User: The target is bacterial ribosome-binding factor A: MSQLRIEKVQELMKQEISQIILQELKDPRIGFVTVTKVEMTGDLREAKIFVSIMGKDEALKDTLQGLKSSLGFIRREIGKRIRLRFTPEISFALDDSLAYSSHIQELLIGLNRNDKTEE
The starting minibinder is: DEEEKEEIEFEIRSIFHDIFQRITFEIFNALEDLIEEEVKEELKGMSEEEREKAKREIEKALIKIAKEFQKELYKEFKKIVDEFVKEILDQ

The predicted pose of the binder on its target:
Amino acid sequence: MSQLRIEKVQELMKQEISQIILQELKDPRIGFVTVTKVEMTGDLREAKIFVSIMGKDEALKDTLQGLKSSLGFIRREIGKRIRLRFTPEISFALDDSLAYSSHIQELLIGLNRNDKTEE
Amino acid sequence: DEEEKEEIEFEIRSIFHDIFQRITFEIFNALEDLIEEEVKEELKGMSEEEREKAKREIEKALIKIAKEFQKELYKEFKKIVDEFVKEILDQ
């Protein structure tokens, strides 16, 4: 498979999984979720879905549990929506790049708050 | 030409999806910061146990509001994108 085709499938997966999570899942444990990227194996048989989740501790845990319990439904929906030779196995992972960015943003927001009060 | 139309549609939808994600991310980061700052003084007079409980309830409410807003915003973005794609490609 060409790298360009893999990248297109990854982007399409990101968009479709985003819609499924936002509009189709009814599990009340699932809070505010953003799909930030999809990484697939070269044979398109496995997909890792990276997510950013709003909330800490219990809220984060609840959302992860809801997403994991929904894997079967999500995989079935992907099979209907995207024409692939094999519907990939999917798994969720937290986006570690957002965690690093949030830490840096917290430091910058602290500095900006001091500046805002002087503006 | 048909293949070219498919490439254009893919690029348009990808750009709009990125815009949608960026908007919702920035809005809810900003809301979280404003709410945390606003309630800081209200929580100051509480015991530590009462403060933690209040923070938890506020977080739950924010997440619920954020999820519902994201859901409604997506519907409007999709309408706009679908119309935009149709007008560009049906010429």
All structures and effects here come from computer prediction, not binding measurements.

What do p.Glu7Gln and p.Asp33Ser in the binder's first helix do, together with p.Ala66Gly in its second?

Model: Computed binding goes down, so the starting design remains the parent sequence. Residue 7's salt bridge to target Lys8 becomes a hydrogen bond, and residue 33 makes no lasting contact either way. Glycine lacks the methyl group that Ala66 rests against target Phe32. Binder Gln21 and Gln70 also lose hydrogen bonds to the target backbone.

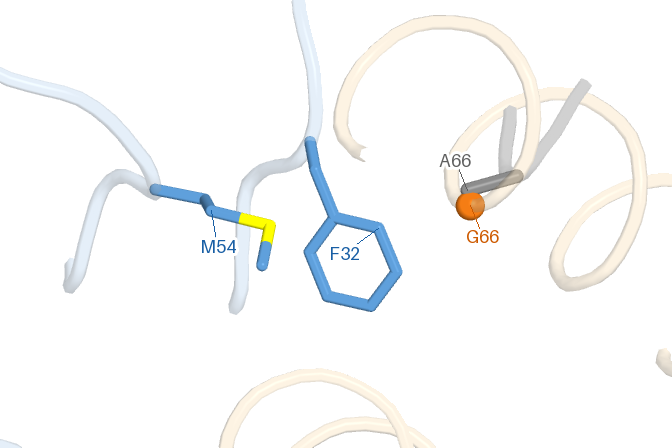
p.Ala66Gly near target Phe32 and Met54, with the old side chain gray, the new one orange and target residues blue. These views use one predicted model apiece and draw its polar contacts as dashes; only those that persist from model to model count as bonds in the text.

User: And p.Ala66Gly with p.Asp33Tyr and p.Arg56Gly?

Model: This variant is expected to be a weaker binder and is dropped. Tyr33 reaches target Gln105 and Ile109, while residue 56 stays off the interface. Gly66 again only grazes target Phe32, and the same backbone hydrogen bonds disappear, making this shared mutation a suspect, though it is never tested alone.

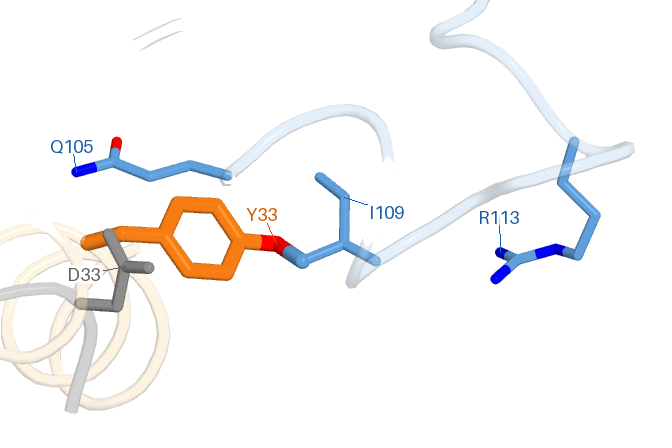
p.Asp33Tyr with target Gln105, Ile109 and Arg113.

User: What about p.Phe10Asp, p.Arg13Gln and p.His17Arg, along the first helix?

Model: They are predicted to diminish binding sharply and are discarded. In the parent sequence, Phe10 lies against target Lys8 and Glu11, His17 meets target Gln15, and Arg13 brushes it. The variant has no reliably placed complex, so its contacts are unknown. Aspartate near target Glu11 and arginine near target Lys14 could both cause repulsion.

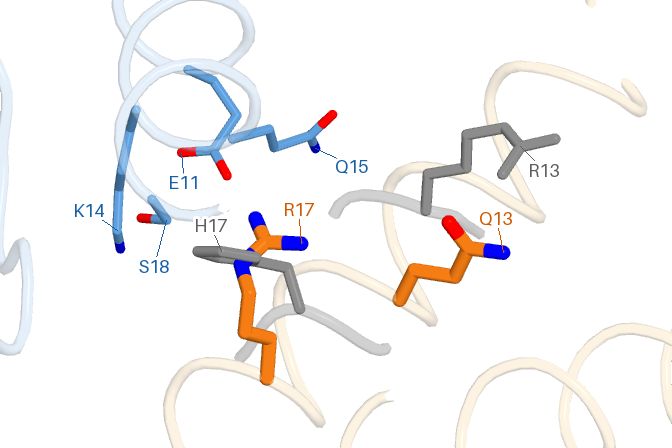
p.His17Arg and p.Arg13Gln with target Glu11, Lys14, Gln15 and Ser18.

User: How do p.Gln21Asn and p.Lys71Gln fare, one in each helix?

Model: The pair is predicted to boost binding, giving a new parent sequence. The shorter Asn21 still touches target Thr34 and hydrogen-bonds to the backbone of target Val35. Gln71 retains the contacts with target Leu22 and Gln23 and adds a hydrogen bond to the Leu22 backbone. That bond may help, but the mutations' effects cannot be separated.

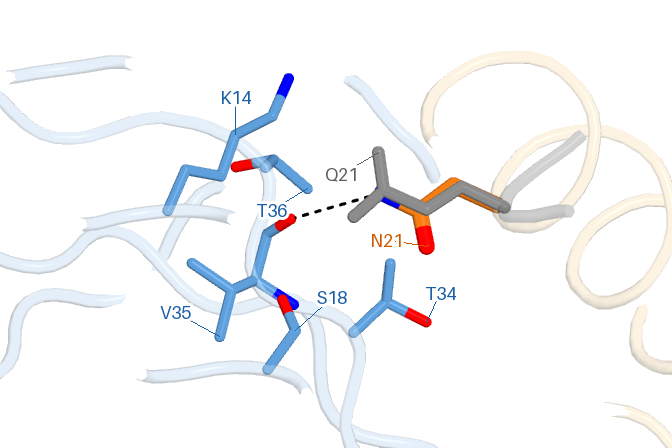
p.Gln21Asn with target Thr34, Val35 and Thr36.

User: What happens with p.Phe20Met and p.Glu26Asp?

Model: The variant is much less likely to bind, by the model, and is set aside. Phe20 leans on target Leu22, a hydrophobic contact that flexible methionine does not maintain. Residue 26 loses only a glancing touch with target Ser101. Binder Ser14, Asn21 and Phe28 lose contacts too, so the ring may help seat the whole first helix.

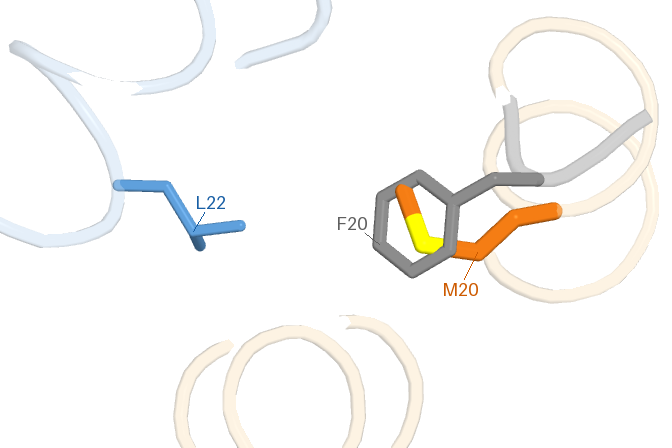
p.Phe20Met with target Leu22.

User: And p.Thr24Met alone?

Model: It is predicted to be harmless, without a gain, so Thr24 stays. The longer methionine settles against target Phe32, which threonine only skims, while binder Lys75 loses contact with target Gln23. Extra hydrophobic contact here brings no evident advantage.

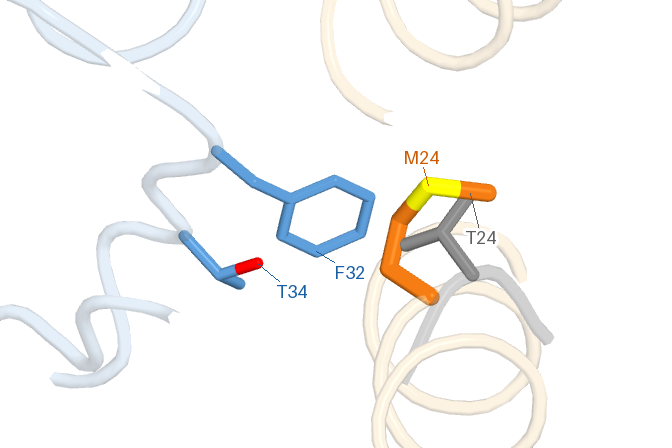
p.Thr24Met with target Phe32 and Thr34.

User: What about p.Phe25Met, p.Glu26Leu and p.Lys75Gly?

Model: Computed binding holds steady, and the parent sequence stands. Residue 25 shifts from target Leu98 to Thr34 and Ser52, Leu26 finds no lasting partner, and Gly75 gives up most of lysine's contact with target Gln23. Neither Glu26 nor Lys75 appears essential, which points further toward Phe20 in the earlier drop.

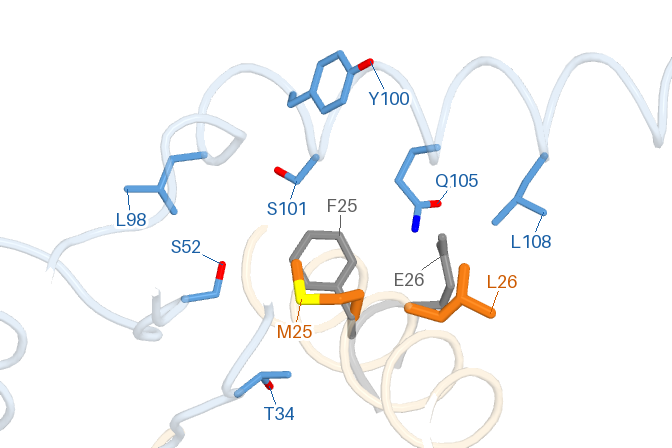
p.Phe25Met and p.Glu26Leu with target Thr34, Ser52, Leu98 and Ser101.

User: Does p.Asp18Glu with p.Gln71Val change anything?

Model: The variant is about as likely to bind, by the model, and is not adopted. Glu18 preserves the salt bridge to target Lys14 and avoids the like charge of target Glu11. Valine's side chain cannot hydrogen-bond to the backbone of target Leu22, but still touches that residue. The changes may offset each other, or both may matter little.

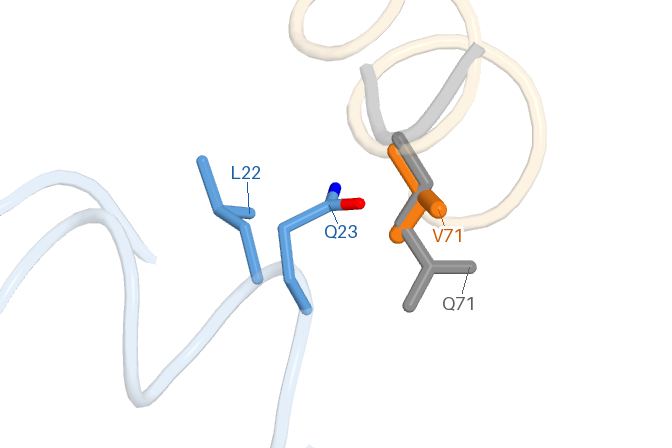
p.Gln71Val with target Leu22 and Gln23.

User: And p.Asp18Glu with p.Lys75His?

Model: Again computed binding is essentially unchanged, and neither is kept. This time Glu18 scarcely reaches target Lys14, and His75 only brushes target Gln23. Both of the original contacts seem dispensable.

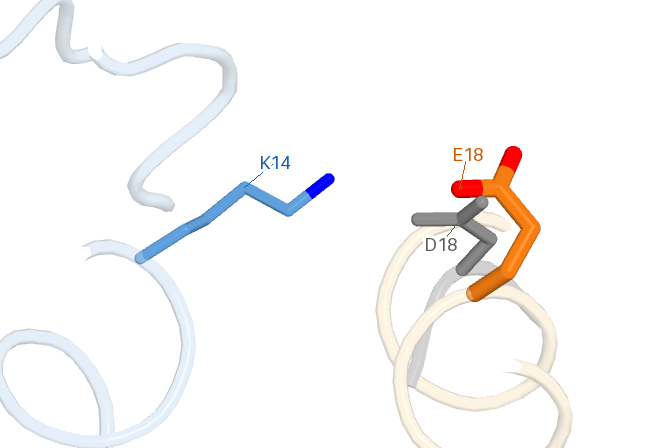
p.Asp18Glu with target Lys14.

User: What do p.His17Leu, p.Phe25Ile and p.Phe28Tyr do on the first helix?

Model: Computed binding goes up, and all three enter the parent sequence. Leu17 trades histidine's hydrogen bond to target Ser18 for close contact, while remaining against target Lys14 and Gln15. Ile25 moves from target Leu98 to Thr34 and Met54, and Tyr28 keeps a ring against target Phe32 and Met54. A snugger nonpolar fit is plausible, though no single mutation can be credited.

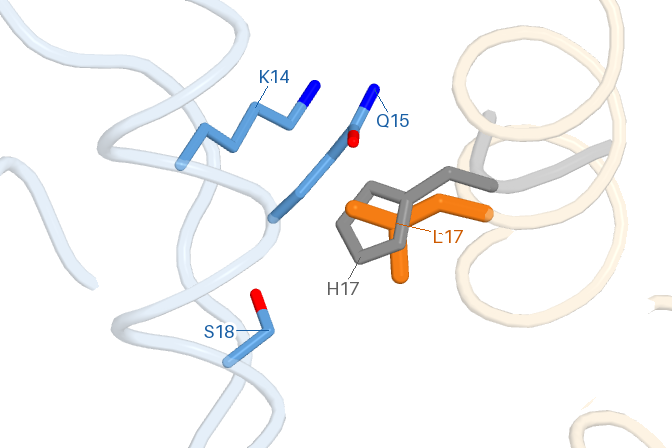
p.His17Leu with target Lys14, Gln15 and Ser18.

User: What about p.Phe10Trp, p.Ile25Tyr and p.Gln71Tyr?

Model: Together they are predicted to be harmful and are not carried forward. Trp10 loses target Leu12, although its backbone hydrogen-bonds to target Gln15. Tyr25 leaves target Thr34 for Leu98 and Ala99 while keeping Met54, and Tyr71 loses the hydrogen bond to the backbone of target Leu22. These larger rings may fit the surface less closely.

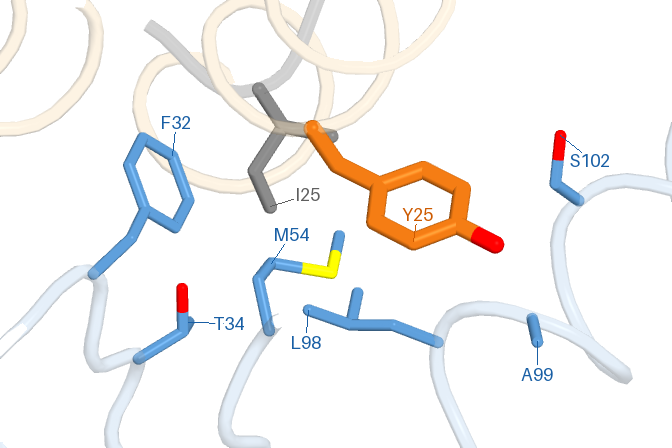
p.Ile25Tyr with target Thr34, Met54, Leu98 and Ala99.

User: How about p.Glu59Gln, p.Ala66Ile and p.Lys78Leu, all in the second helix?

Model: This is expected to be a far weaker binder, so the parent sequence stays. The contacts hardly explain it: Gln59 keeps those with target Gly55 and Lys56, Ile66 still meets target Phe32, and residue 78 loses only a faint touch with target Gln19. Isoleucine may crowd a space suited to alanine, or the lost charge near target Lys56 may matter.

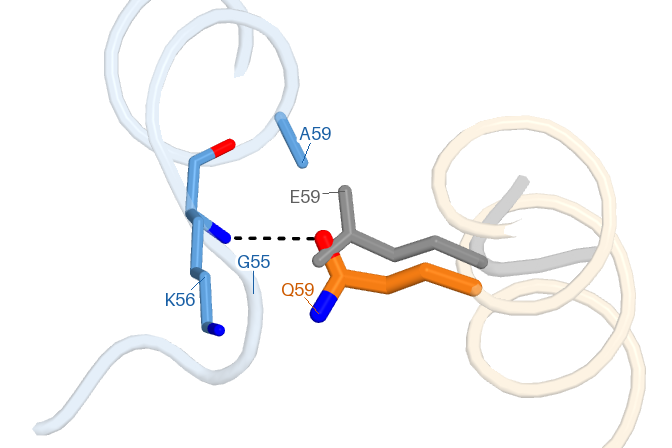
p.Glu59Gln with target Gly55, Lys56 and Ala59.

User: And p.Ser14Ala, p.Asn21Met and p.Lys78Arg?

Model: Computed binding falls steeply, and the variant is dropped. Ala14 cannot make serine's hydrogen bond to target Glu11. Met21 extends across target Thr34 and Thr36, and Arg78 gains a hydrogen bond to target Gln19. A long nonpolar side chain may suit those polar threonines poorly, but that is an inference from a combined change.

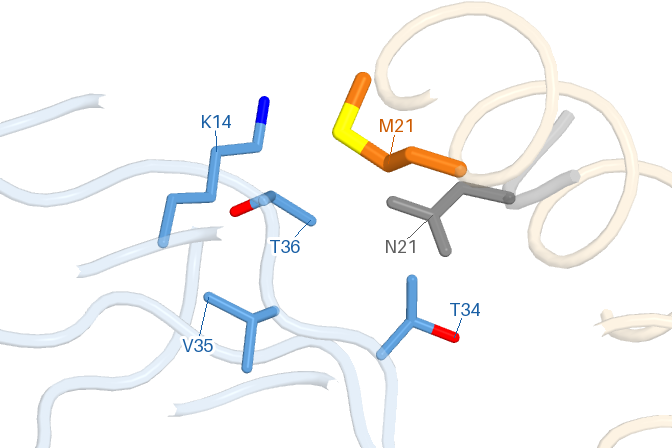
p.Asn21Met with target Thr34, Val35 and Thr36.

User: What does p.Lys44Glu do?

Model: It is predicted to be neutral, and Lys44 stays. Neither side chain holds a contact with the target from this spot late in the first helix, which probably explains why reversing the charge matters so little.

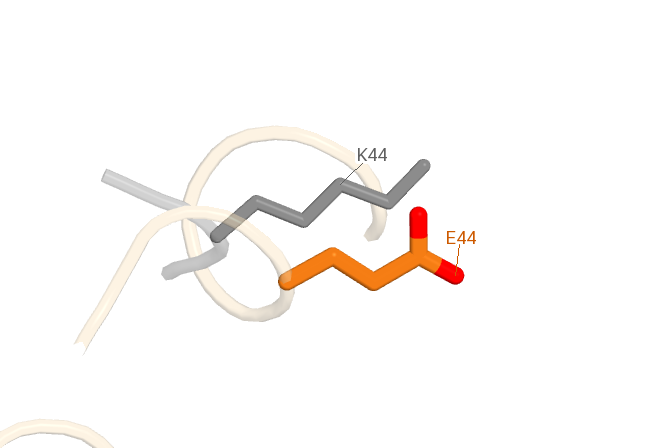
p.Lys44Glu, with no target residue near enough to show.

User: And p.Glu59Asp?

Model: The variant is expected to bind about equally well and is not retained. The shorter acid touches target Lys56 but loses the hydrogen bond to its backbone and the contact with target Gly55. Binder Tyr28 gains a hydrogen bond to the Gly55 backbone, perhaps compensating.

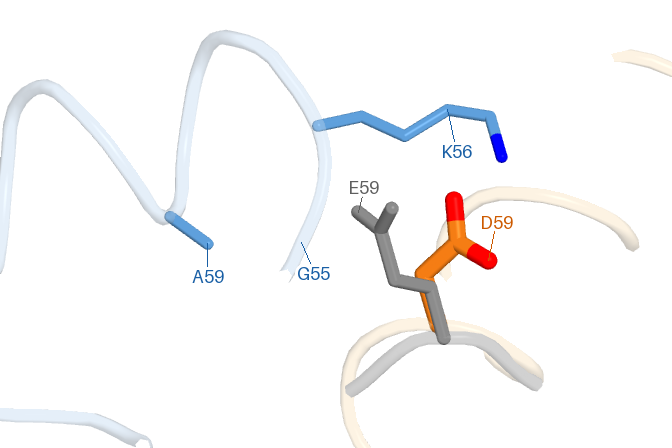
p.Glu59Asp with target Gly55, Lys56 and Ala59.

User: What about p.Glu7Asp, near the binder's amino terminus?

Model: Computed binding stays level, so Glu7 remains. Aspartate forms the same salt bridge with target Lys8, suggesting that either acid has enough reach.

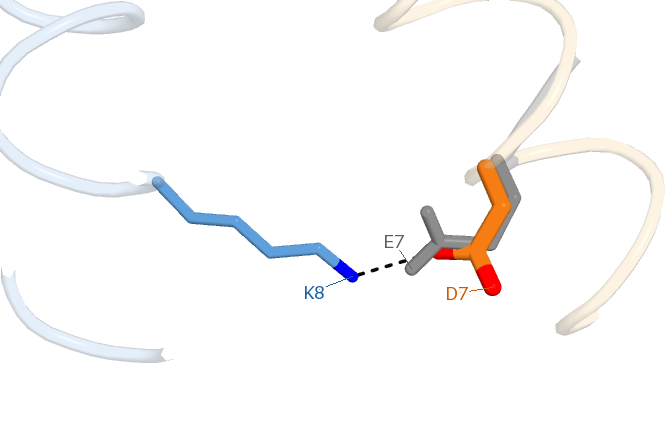
p.Glu7Asp with target Lys8.

User: How does p.Phe10Leu fare?

Model: It is predicted to be helpful and joins the parent sequence. Leucine touches target Lys8, Glu11 and Leu12 just as phenylalanine does, so the contacts alone do not explain the gain. A smaller hydrophobic side chain may nestle better against this target helix. Binder Asp18 also no longer sits close to the like charge of target Glu11.

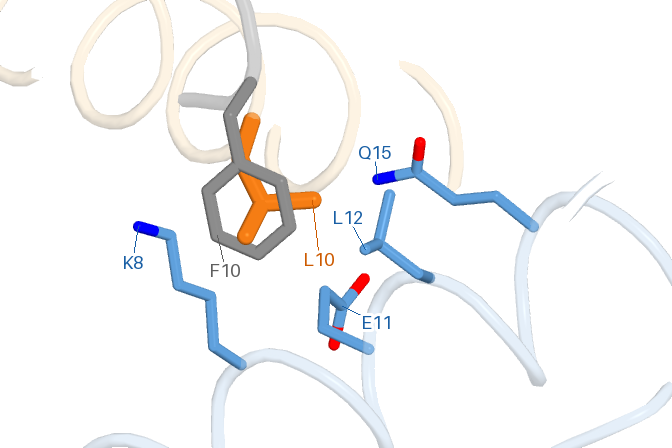
p.Phe10Leu with target Lys8, Glu11, Leu12 and Gln15.

User: What about p.Ser14Gly with p.Glu59Asp?

Model: The pair is predicted to be harmless, but brings no gain and is not kept. Gly14 loses the hydrogen bond to target Glu11, while Asp59 trades its backbone hydrogen bond for a salt bridge with target Lys56. Serine's bond thus seems expendable, which casts more suspicion on Met21 or Arg78 in the earlier p.Ser14Ala variant.

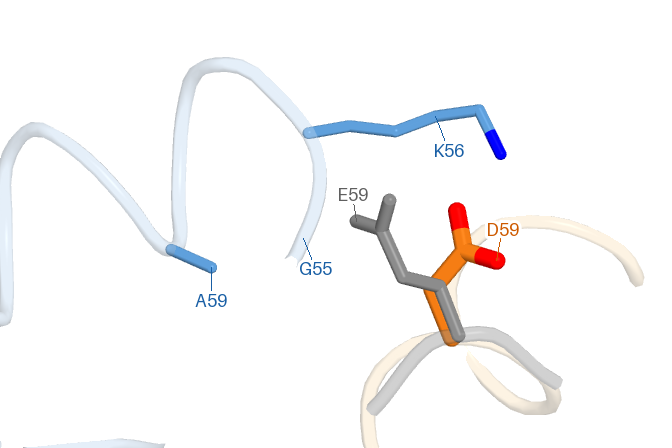
p.Glu59Asp with target Gly55, Lys56 and Ala59.

User: And p.Glu59Asp alone, on this parent sequence?

Model: Computed binding is much the same, and Glu59 stays. Aspartate now only skims target Lys56, binder Tyr28 again hydrogen-bonds to the backbone of target Gly55, and binder Phe20 loses target Leu22. That last loss is tolerated here, so it may not by itself explain the drop with p.Phe20Met.

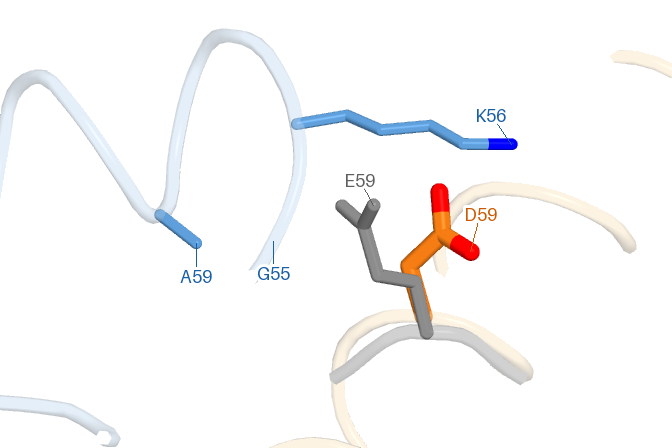
p.Glu59Asp beside target Gly55, Lys56 and Ala59.

User: Which design is best overall?

Model: It is the one carrying p.Phe10Leu, p.His17Leu, p.Gln21Asn, p.Phe25Ile, p.Phe28Tyr and p.Lys71Gln. It is expected to be a much stronger binder than the start, and its interface is predicted with confidence.

Its sequence is: DEEEKEEIELEIRSIFLDIFNRITIEIYNALEDLIEEEVKEELKGMSEEEREKAKREIEKALIKIAKEFQQELYKEFKKIVDEFVKEILDQ

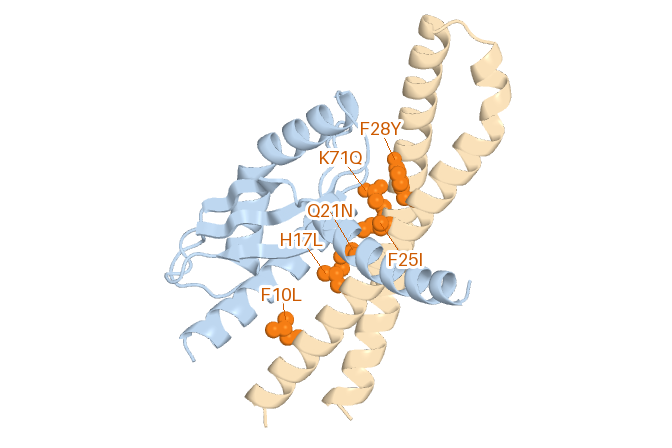
The final complex, with the target pale blue, the binder pale orange and side chains that differ from the start as orange spheres.

User: What does this target want from a binder?

Model: The predictions favor medium-sized hydrophobic side chains along the binder's first helix: Leu10 against target Lys8, Glu11 and Leu12, Leu17 against target Lys14, Gln15 and Ser18, and Ile25 against target Thr34 and Met54. Of these, only Leu10 is supported by a single mutation. Rings suit position 20, beside target Leu22, and position 28, over target Phe32 and Met54, while the small polar Asn21 suits target Thr34.

On the second helix, they favor little Ala66 against target Phe32, with Lys67, Gln70 and Gln71 hydrogen-bonding to the target backbone at Ile30, Val33 and Leu22, and Tyr74 covering target Gln19, Leu22 and Gln23. Binder positions 67, 70 and 74 are never varied, so their roles rest on the modelled contacts alone. Either acid serves at binder positions 7, 18 and 59, near target Lys8, Lys14 and Lys56.

The changes to avoid, all seen only in combinations, include aspartate or tryptophan at binder position 10, arginine at 17, methionine at 20 or 21, tyrosine at 25, and glycine or isoleucine at 66. Overall, the predictions favor a close fit to the target's helix and its Phe32 patch over added bulk.